# Shaping a minibinder for a MarR family regulator

How does a small helical protein grip a surface that mixes oily side chains, positive charges and backbone groups seeking hydrogen bonds? Covering the oily parts is generally favorable, but polar groups that lose their water need new partners. That is the problem at this largely helical site on a DNA-binding MarR family transcriptional regulator from Thermosporothrix.

Target sequence: MNPRSVDELIHLYHAVLRMMQRPTLQDWLALDITLAQMKMLLLLFHERSLPVSEAAQALGVSAPTASQQIDRLVQAGLVQRIESSLDRRYTLVSLTSAGEQLISNLRQGQKEHVGQWIESLGSDERQQLCMALEVLVRLLTPANDETKQDQ

Starting binder, 93 residues: PDFTKVSVEDKEEFEEYLEEFEEYAEENLGEFPRNLVFEVVFYLLMYVANDLTAEEIKKILRQLMEMLEEEGLAGGEAYRAFKAILEAVEALQ

Co-folded model of the target and the binder:
């Protein structure tokens, strides 16, 4: 049995990453929302509420661009503008219930795609996958990297 | 190389172009257009690997071009490169 080369393993790793992302990408491409809008929705899902200026900074766009994207999402019923309770001159933005549900559905679909993929494996294949994933977890976990403490 | 002109006979030829474009973007573009180049590289490699259809990658390219337009960057190199890539994908169909 010939061990696989480093290049072959890197190729497989990247192929797995692309294959895992494809179903999520296809799910949002089927929705009538843009990539820019998806990035805003995910930001708001994680941050709960933000001023427009902070949303712009997080996305690396100008405040006018962020405001325009937010206006489109408000019109679509996915985002709402609310007044800050601390300073009424500042407007916060957050997801509506529809916006939260849209993101929750995409996240659940991603989990189901991975789960279906795993459920299709036989017991030997599942064991092999578990062993390979445990190797990756050890490699990517900095639990015992004493050289970082010296720096 | 001139990244605003793309001539490929098959989609696998994109790989060399993308490697060079990514390196150029790291050294020569502002942060926002550079980040969009990294996204083009990721998605176009999915198209090369048959993980995206031509229609899917064209939709993504148009949206990335719109993001550049919204930031006033439609006259820049990234925009023209994305347009050239889109046209090259269309030519391969």
């Amino acid at each position: 049995m010939n061990p696989r080369s480093v290049d072959e393993l890197i190729h497989l790793y990247h192929a797995v990453l692309r294959m895992m992302q494809r179903p999520t990408l296809q799910d949002w491409l089927a929705l009538d929302i843009t990539l820019a809008q998806m990035k805003m929705l995910l930001l708001l899902f994680h941050e709960r509420s933000l001023p427009v200026s902070e949303a712009a900074q997080a996305l690396g766009v100008s405040a006018p661009t962020a405001s325009q994207q937010i206006d489109r999402l408000v019109q679509a019923g996915l985002v709402q503008r609310i007044e800050s309770s601390l300073d009424r001159r500042y407007t916060l933005v957050s997801l509506t219930s529809a916006g939260e549900q849209l993101i929750s559905n995409l996240r659940q679909g991603q989990k189901e795609h991975v789960g279906q993929w795993i459920e299709s494996l036989g017991s030997d294949e599942r064991q092999q996958l578990c062993m390979a994933l445990e190797v990756l977890v050890r490699l990517l976990t900095p639990a015992n990297d004493e050289t970082k403490q010296d720096q | 190389p001139d990244f605003t002109k793309v001539s490929v006979e098959d989609k696998e030829e994109f790989e060399e172009y993308l490697e060079e474009f990514e390196e150029y973007a790291e050294e020569n573009l502002g942060e926002f257009p550079r980040n969009l180049v990294f996204e083009v590289v990721f998605y176009l490699l999915m198209y090369v690997a048959n993980d995206l259809t031509a229609e899917e990658i064209k939709k993504i390219l148009r949206q990335l071009m719109e993001m550049l337009e919204e930031e006033g960057l439609a006259g820049g190199e990234a925009y023209r490169a994305f347009k050239a890539i889109l046209e090259a994908v269309e030519a391969l169909q």

The binder meets the target mainly through its helices 2 and 3. Every structure and binding verdict here comes from computation, not experiment. Each round is compared with the working design, the best one so far.

## Round 1: Q63D

What happens when a glutamine in binder helix 3 becomes a shorter, charged aspartate?

Result: The design ranks higher, and Q63D enters the working design. Like the glutamine, D63 rests against target T34 and hydrogen-bonds to the backbone of target L35, but it also packs against L35. Binder K59 gains a hydrogen bond to the backbone of target I33. The shorter side chain may let the helix settle closer to this stretch.

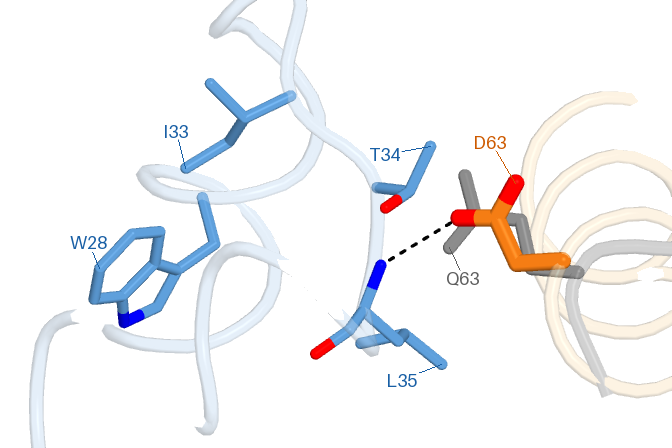
Q63D near target W28, I33, T34 and L35, with the old side chain gray, the new one orange and target residues blue. Only one of the repeated predictions is pictured each time, with dashes for its possible hydrogen bonds; the discussion ignores those that don't recur across predictions.

## Round 2: E56L

How does leucine compare with glutamate earlier in helix 3?

Result: E56L is predicted to boost binding and is carried forward. The glutamate touches only target L29, whereas leucine reaches L25, Q26, W28 and L29. Binder E55 and K59 add contacts with this patch, while binder D51 loses a backbone hydrogen bond to target R22 and binder L52 loses its packing on target L25. A nonpolar side chain probably suits these mostly oily neighbors better than a charge does.

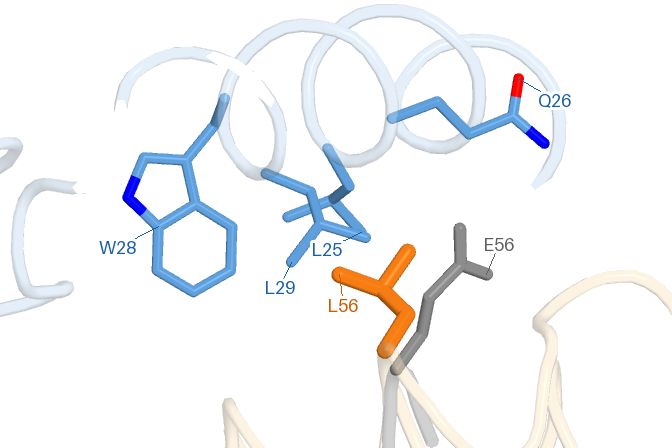
E56L beside target L25, Q26, W28 and L29.

## Round 3: L52Q + D63M

What follows from glutamine in the loop before helix 3, together with methionine at 63?

Result: The pair ranks far lower and is dropped. No reliable binding arrangement emerges. Binder L52 only grazes target L25, while D63 bonds to the target L35 backbone, a role methionine's side chain is poorly suited to. That loss is a plausible cause, but the two replacements cannot be separated.

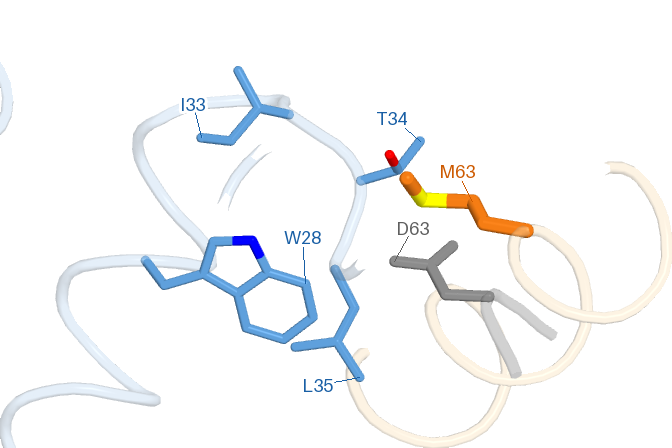
D63M laid onto the earlier design's pose, near target W28, I33, T34 and L35.

## Round 4: F32Y + L52I

What if a ring in helix 2 gains a hydroxyl and the loop leucine becomes isoleucine?

Result: This variant ranks higher, so both replacements join the working design. Y32 lies against target G60 and V61 as the phenylalanine does, and I52 still just brushes target L25. Binder M67 adds a contact with target L35. The contacts do little to explain the gain, and neither replacement can claim it alone.

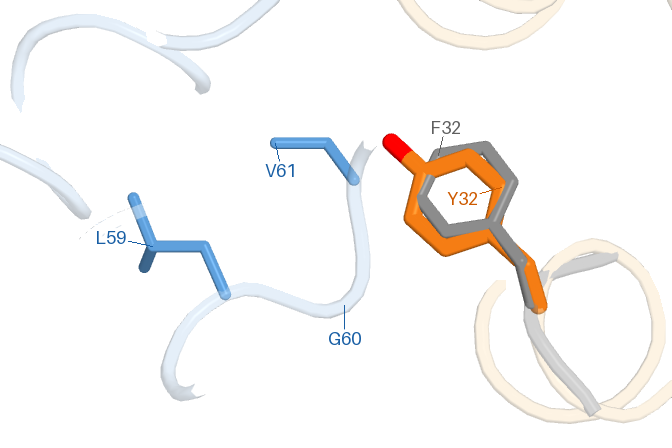
F32Y beside target L59, G60 and V61.

## Round 5: E39Y + L56Y

How do tyrosines fare at 39 in helix 2 and 56 in helix 3?

Result: Together they are predicted to diminish binding sharply, and neither is kept. The complex cannot be modelled with confidence. Binder E39 normally forms a salt bridge with target K39, and binder L56 sits against target L25, W28 and L29. Lost charge pairing, crowding by a large ring, or both could be responsible.

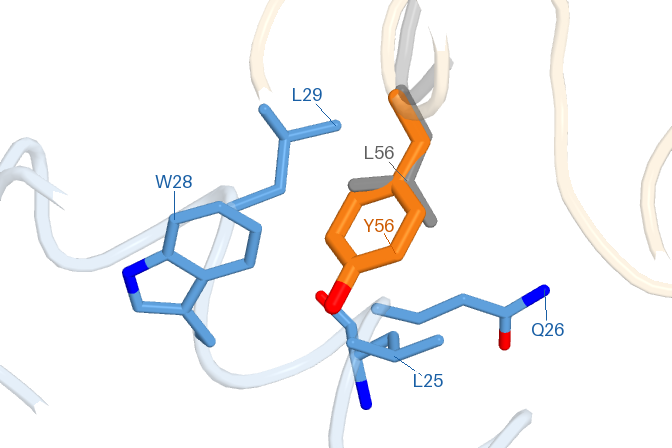
L56Y superimposed on the earlier design's pose, with target L25, Q26, W28 and L29.

## Round 6: F42Y

What does a hydroxyl do on the ring at 42 in helix 2?

Result: The ranking is about level, and F42 stays. Phenylalanine contacts target L17, R18 and Q21, while tyrosine engages only Q21, adding a hydrogen bond to it. Binder D51 gains a salt bridge with target R18, and binder M46 loses touch with target R22. The new polar bonds seem to offset the lost packing.

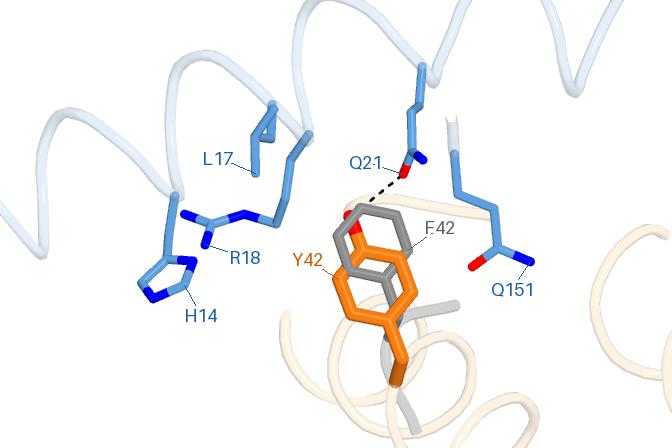
F42Y with target H14, L17, R18, Q21 and Q151.

## Round 7: K59D

What is the effect of reversing the charge at 59 in helix 3?

Result: K59D ranks much lower, with no dependable placement on the target, and is discarded. The lysine lays its long carbon chain against target W28 and L29 and hydrogen-bonds to the backbone of target I33. Aspartate probably lacks the reach for that packing, and its side chain cannot donate a hydrogen bond to a backbone carbonyl.

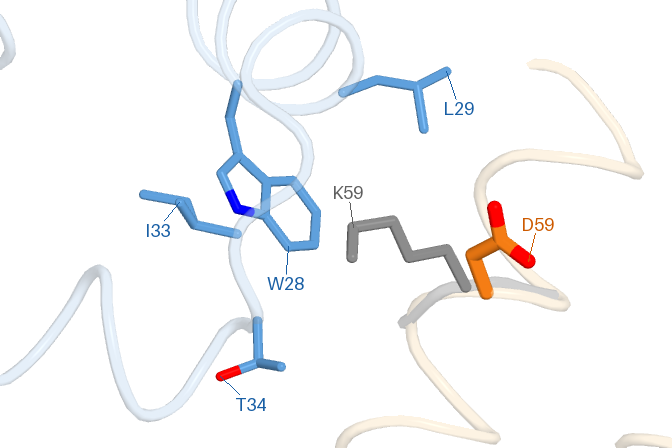
K59D placed on the earlier design's pose, near target W28, L29, I33 and T34.

## Round 8: E71N

How does a shorter, neutral amide perform near the end of helix 3?

Result: The replacement is predicted to diminish binding, so E71 remains. The glutamate contacts target V61 and T65 and hydrogen-bonds to the S62 backbone and the S62 and T65 side chains. Asparagine retains only the V61 contact, apparently too short to reach the polar partners. A new contact between binder L45 and target R18 does not make up the difference.

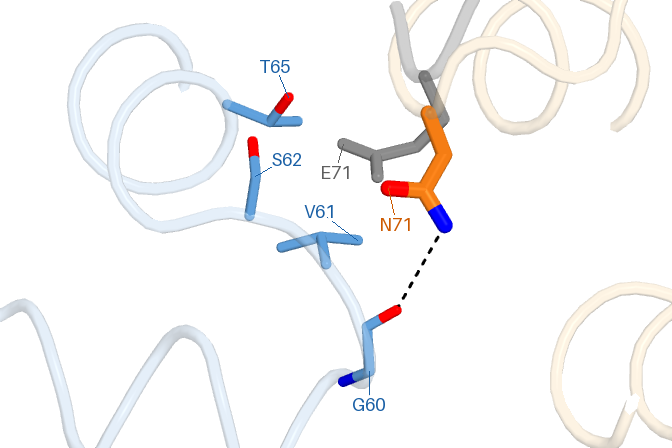
E71N beside target G60, V61, S62 and T65.

## Round 9: E39L

What happens with leucine in place of the helix 2 glutamate at 39?

Result: The design ranks far lower and is set aside. The salt bridge to target K39 disappears, and the leucine makes only glancing contact with target L35. This suggests that the position needs to pair with the lysine's charge, which would also fit the result for the pair containing E39Y.

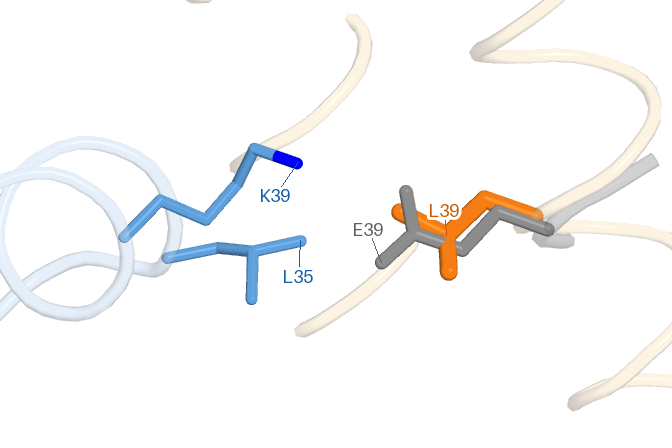
E39L near target L35 and K39.

## Round 10: M46F + M67E

What comes of exchanging two methionines, one in each contacting helix?

Result: The combination is predicted to diminish binding greatly, and both methionines stay. F46 keeps target R18 and L25 but trades R22 for Q21. E67 retains target A36, adds a hydrogen bond to its backbone and forms a salt bridge with target K39, but no longer packs on target L35. This round alone cannot apportion the loss.

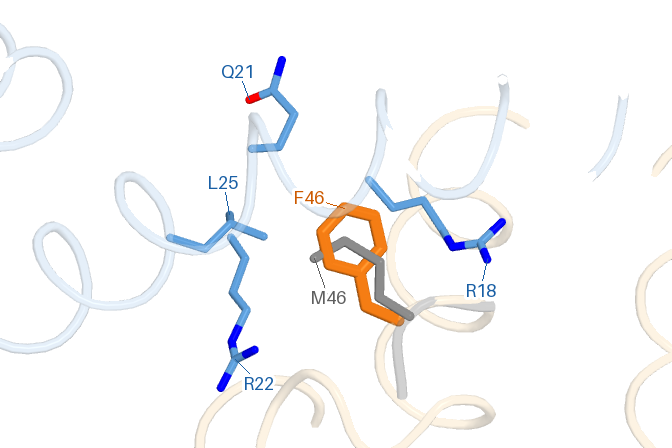
M46F among target R18, Q21, R22 and L25.

## Round 11: M46R + I60V

How does the binder respond to arginine in helix 2 and a smaller branched residue in helix 3?

Result: It ranks far below the working design, which is unchanged. No trustworthy complex is predicted. Binder M46 normally lies against target R18, R22 and L25, and binder I60 against target W28. Added positive charge near two arginines could hurt, as could thinner packing on the tryptophan.

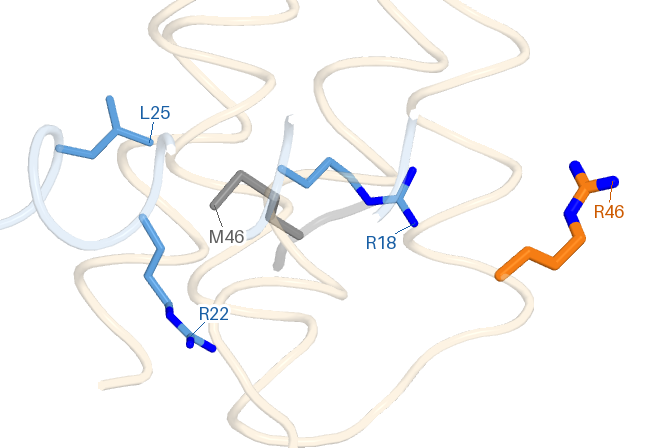
M46R overlaid on the earlier design's pose, with target R18, R22 and L25.

## Round 12: L56I

Does the branching of the side chain at 56 matter?

Result: Predicted binding is essentially unchanged, and leucine is retained. Isoleucine keeps target L25 and picks up Q26, but leaves W28 and L29. Binder M46 gains target Q21, while the salt bridge from binder D51 to target R22 and the contact from binder M67 to target L35 vanish. Either medium-sized aliphatic residue appears acceptable.

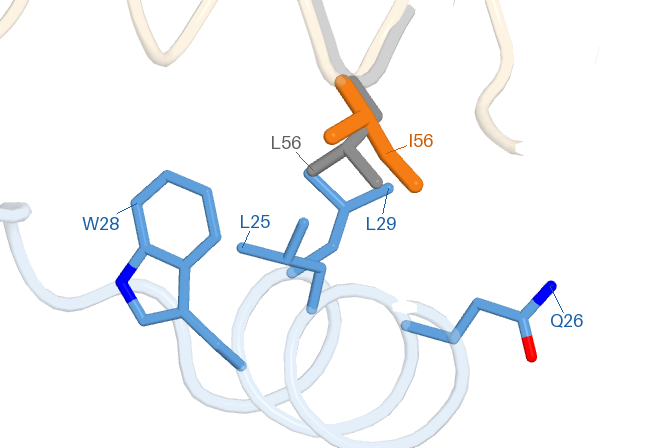
L56I beside target L25, Q26, W28 and L29.

## Round 13: M46R

What does arginine at 46 do by itself?

Result: Alone, it ranks far lower and is rejected. Again the binder finds no reliable position, so M46R is enough to account for round 11, leaving I60V unjudged. Neutral methionine can lie along the carbon chains of target R18 and R22, whereas another arginine is probably repelled by them.

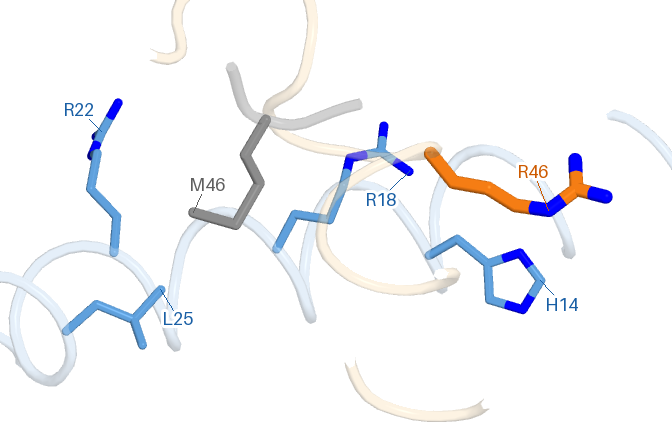
M46R set onto the earlier design's pose, near target H14, R18, R22 and L25.

## Round 14: L64I + E71W

How do isoleucine at 64 and tryptophan at 71 work together in helix 3?

Result: They are predicted to diminish binding severely and are not adopted. I64 preserves the leucine's contact with target L35, and binder M46 gains target Q21. W71, however, touches only target V61, giving up the hydrogen bonds to S62 and T65. The parallel with E71N points toward position 71, though L64I may contribute.

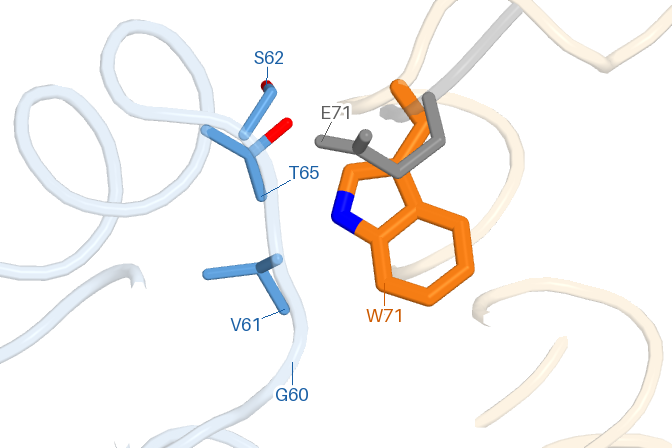
E71W beside target G60, V61, S62 and T65.

## Round 15: M67E

What does glutamate at 67 do on its own?

Result: M67E ranks much lower, and methionine stays. As in round 10, glutamate bonds to target K39 and the A36 backbone but loses target L35. Binder E70 also loses its hydrogen bond to target Q69. Nonpolar packing here seems worth more than a new salt bridge. This replacement suffices to explain round 10, so the effect of M46F remains unknown.

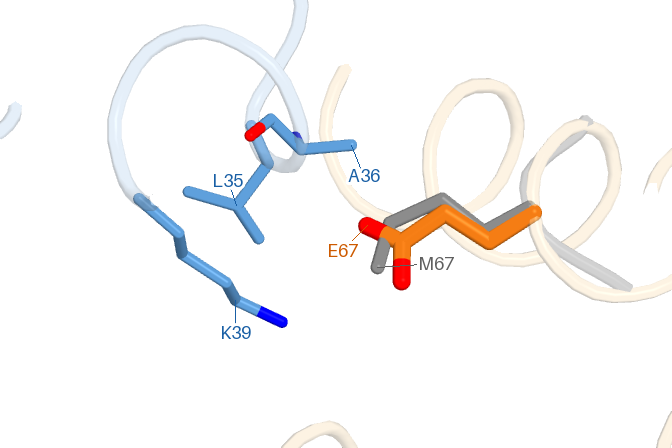
M67E near target L35, A36 and K39.

## Round 16: E70D

What changes when the acid at 70 in helix 3 is one carbon shorter?

Result: The two designs rank about equally, and E70 is kept. Aspartate maintains the hydrogen bonds to target T65 and Q69 but loses the salt bridge to target R72, and binder F42 loses target L17. The bridge may be dispensable because binder E66 also pairs with R72.

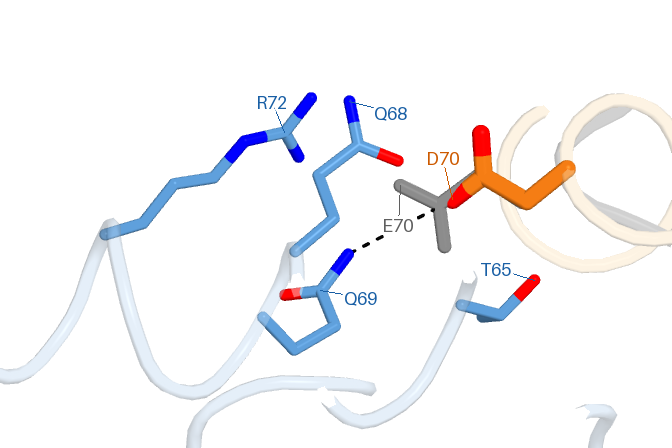
E70D with target T65, Q68, Q69 and R72.

## Round 17: I60K + E66W

What do lysine at 60 and tryptophan at 66 do to helix 3?

Result: The pair ranks far lower, yields no credible complex and is dropped. One replacement puts a charge where isoleucine meets target W28, and the other removes a salt bridge to target R72. Either or both could explain the loss.

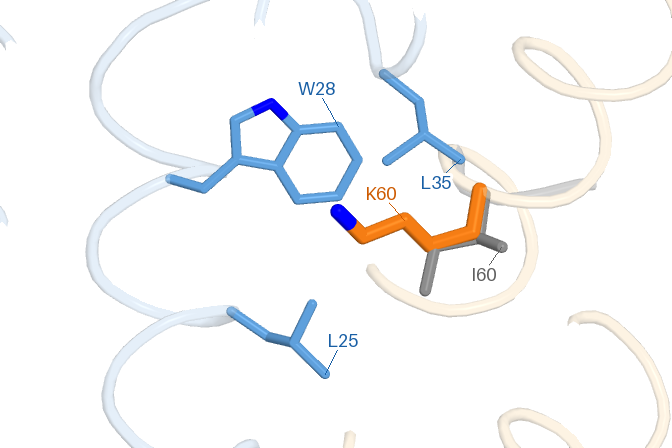
I60K laid over the earlier design's pose, near target L25, W28 and L35.

## The overall best design

The best design is the round 4 variant, carrying F32Y + L52I + E56L + Q63D. It ranks far higher than the start, and its interface is predicted with confidence.

Final sequence: PDFTKVSVEDKEEFEEYLEEFEEYAEENLGEYPRNLVFEVVFYLLMYVANDITAELIKKILRDLMEMLEEEGLAGGEAYRAFKAILEAVEALQ

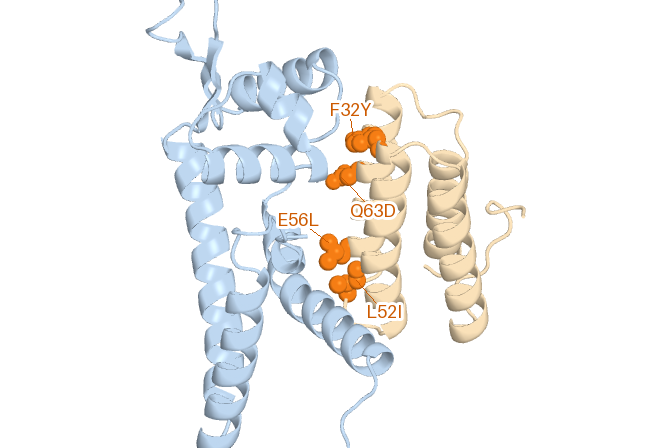
The whole final complex, with the target pale blue, the binder pale orange and side chains that differ from the start as orange spheres.

## What does this target want from a binder?

The predictions favor nonpolar contact along the middle of the site. That means leucine or isoleucine at binder 56 by target L25, methionine at 46 against target R18, R22 and L25, and methionine at 67 over target L35 and A36. Binder Y43, I60 and L64 add packing, though none is varied alone. Aromatic rings serve at binder 32, by target G60 and V61, and at 42, by target Q21.

They also favor well-placed polar groups: binder E39 for target K39, binder K59 and D63 for the target backbone at I33 and L35, and binder E71 for target S62 and T65. Binder 70 accepts either acid.

The modelled results argue against arginine at binder 46, an acid at 56, 59 or 67, and giving up the glutamates at 39 and 71. An extra hydrogen bond or salt bridge brings no predicted gain at 42 or 67, where it comes at the expense of packing.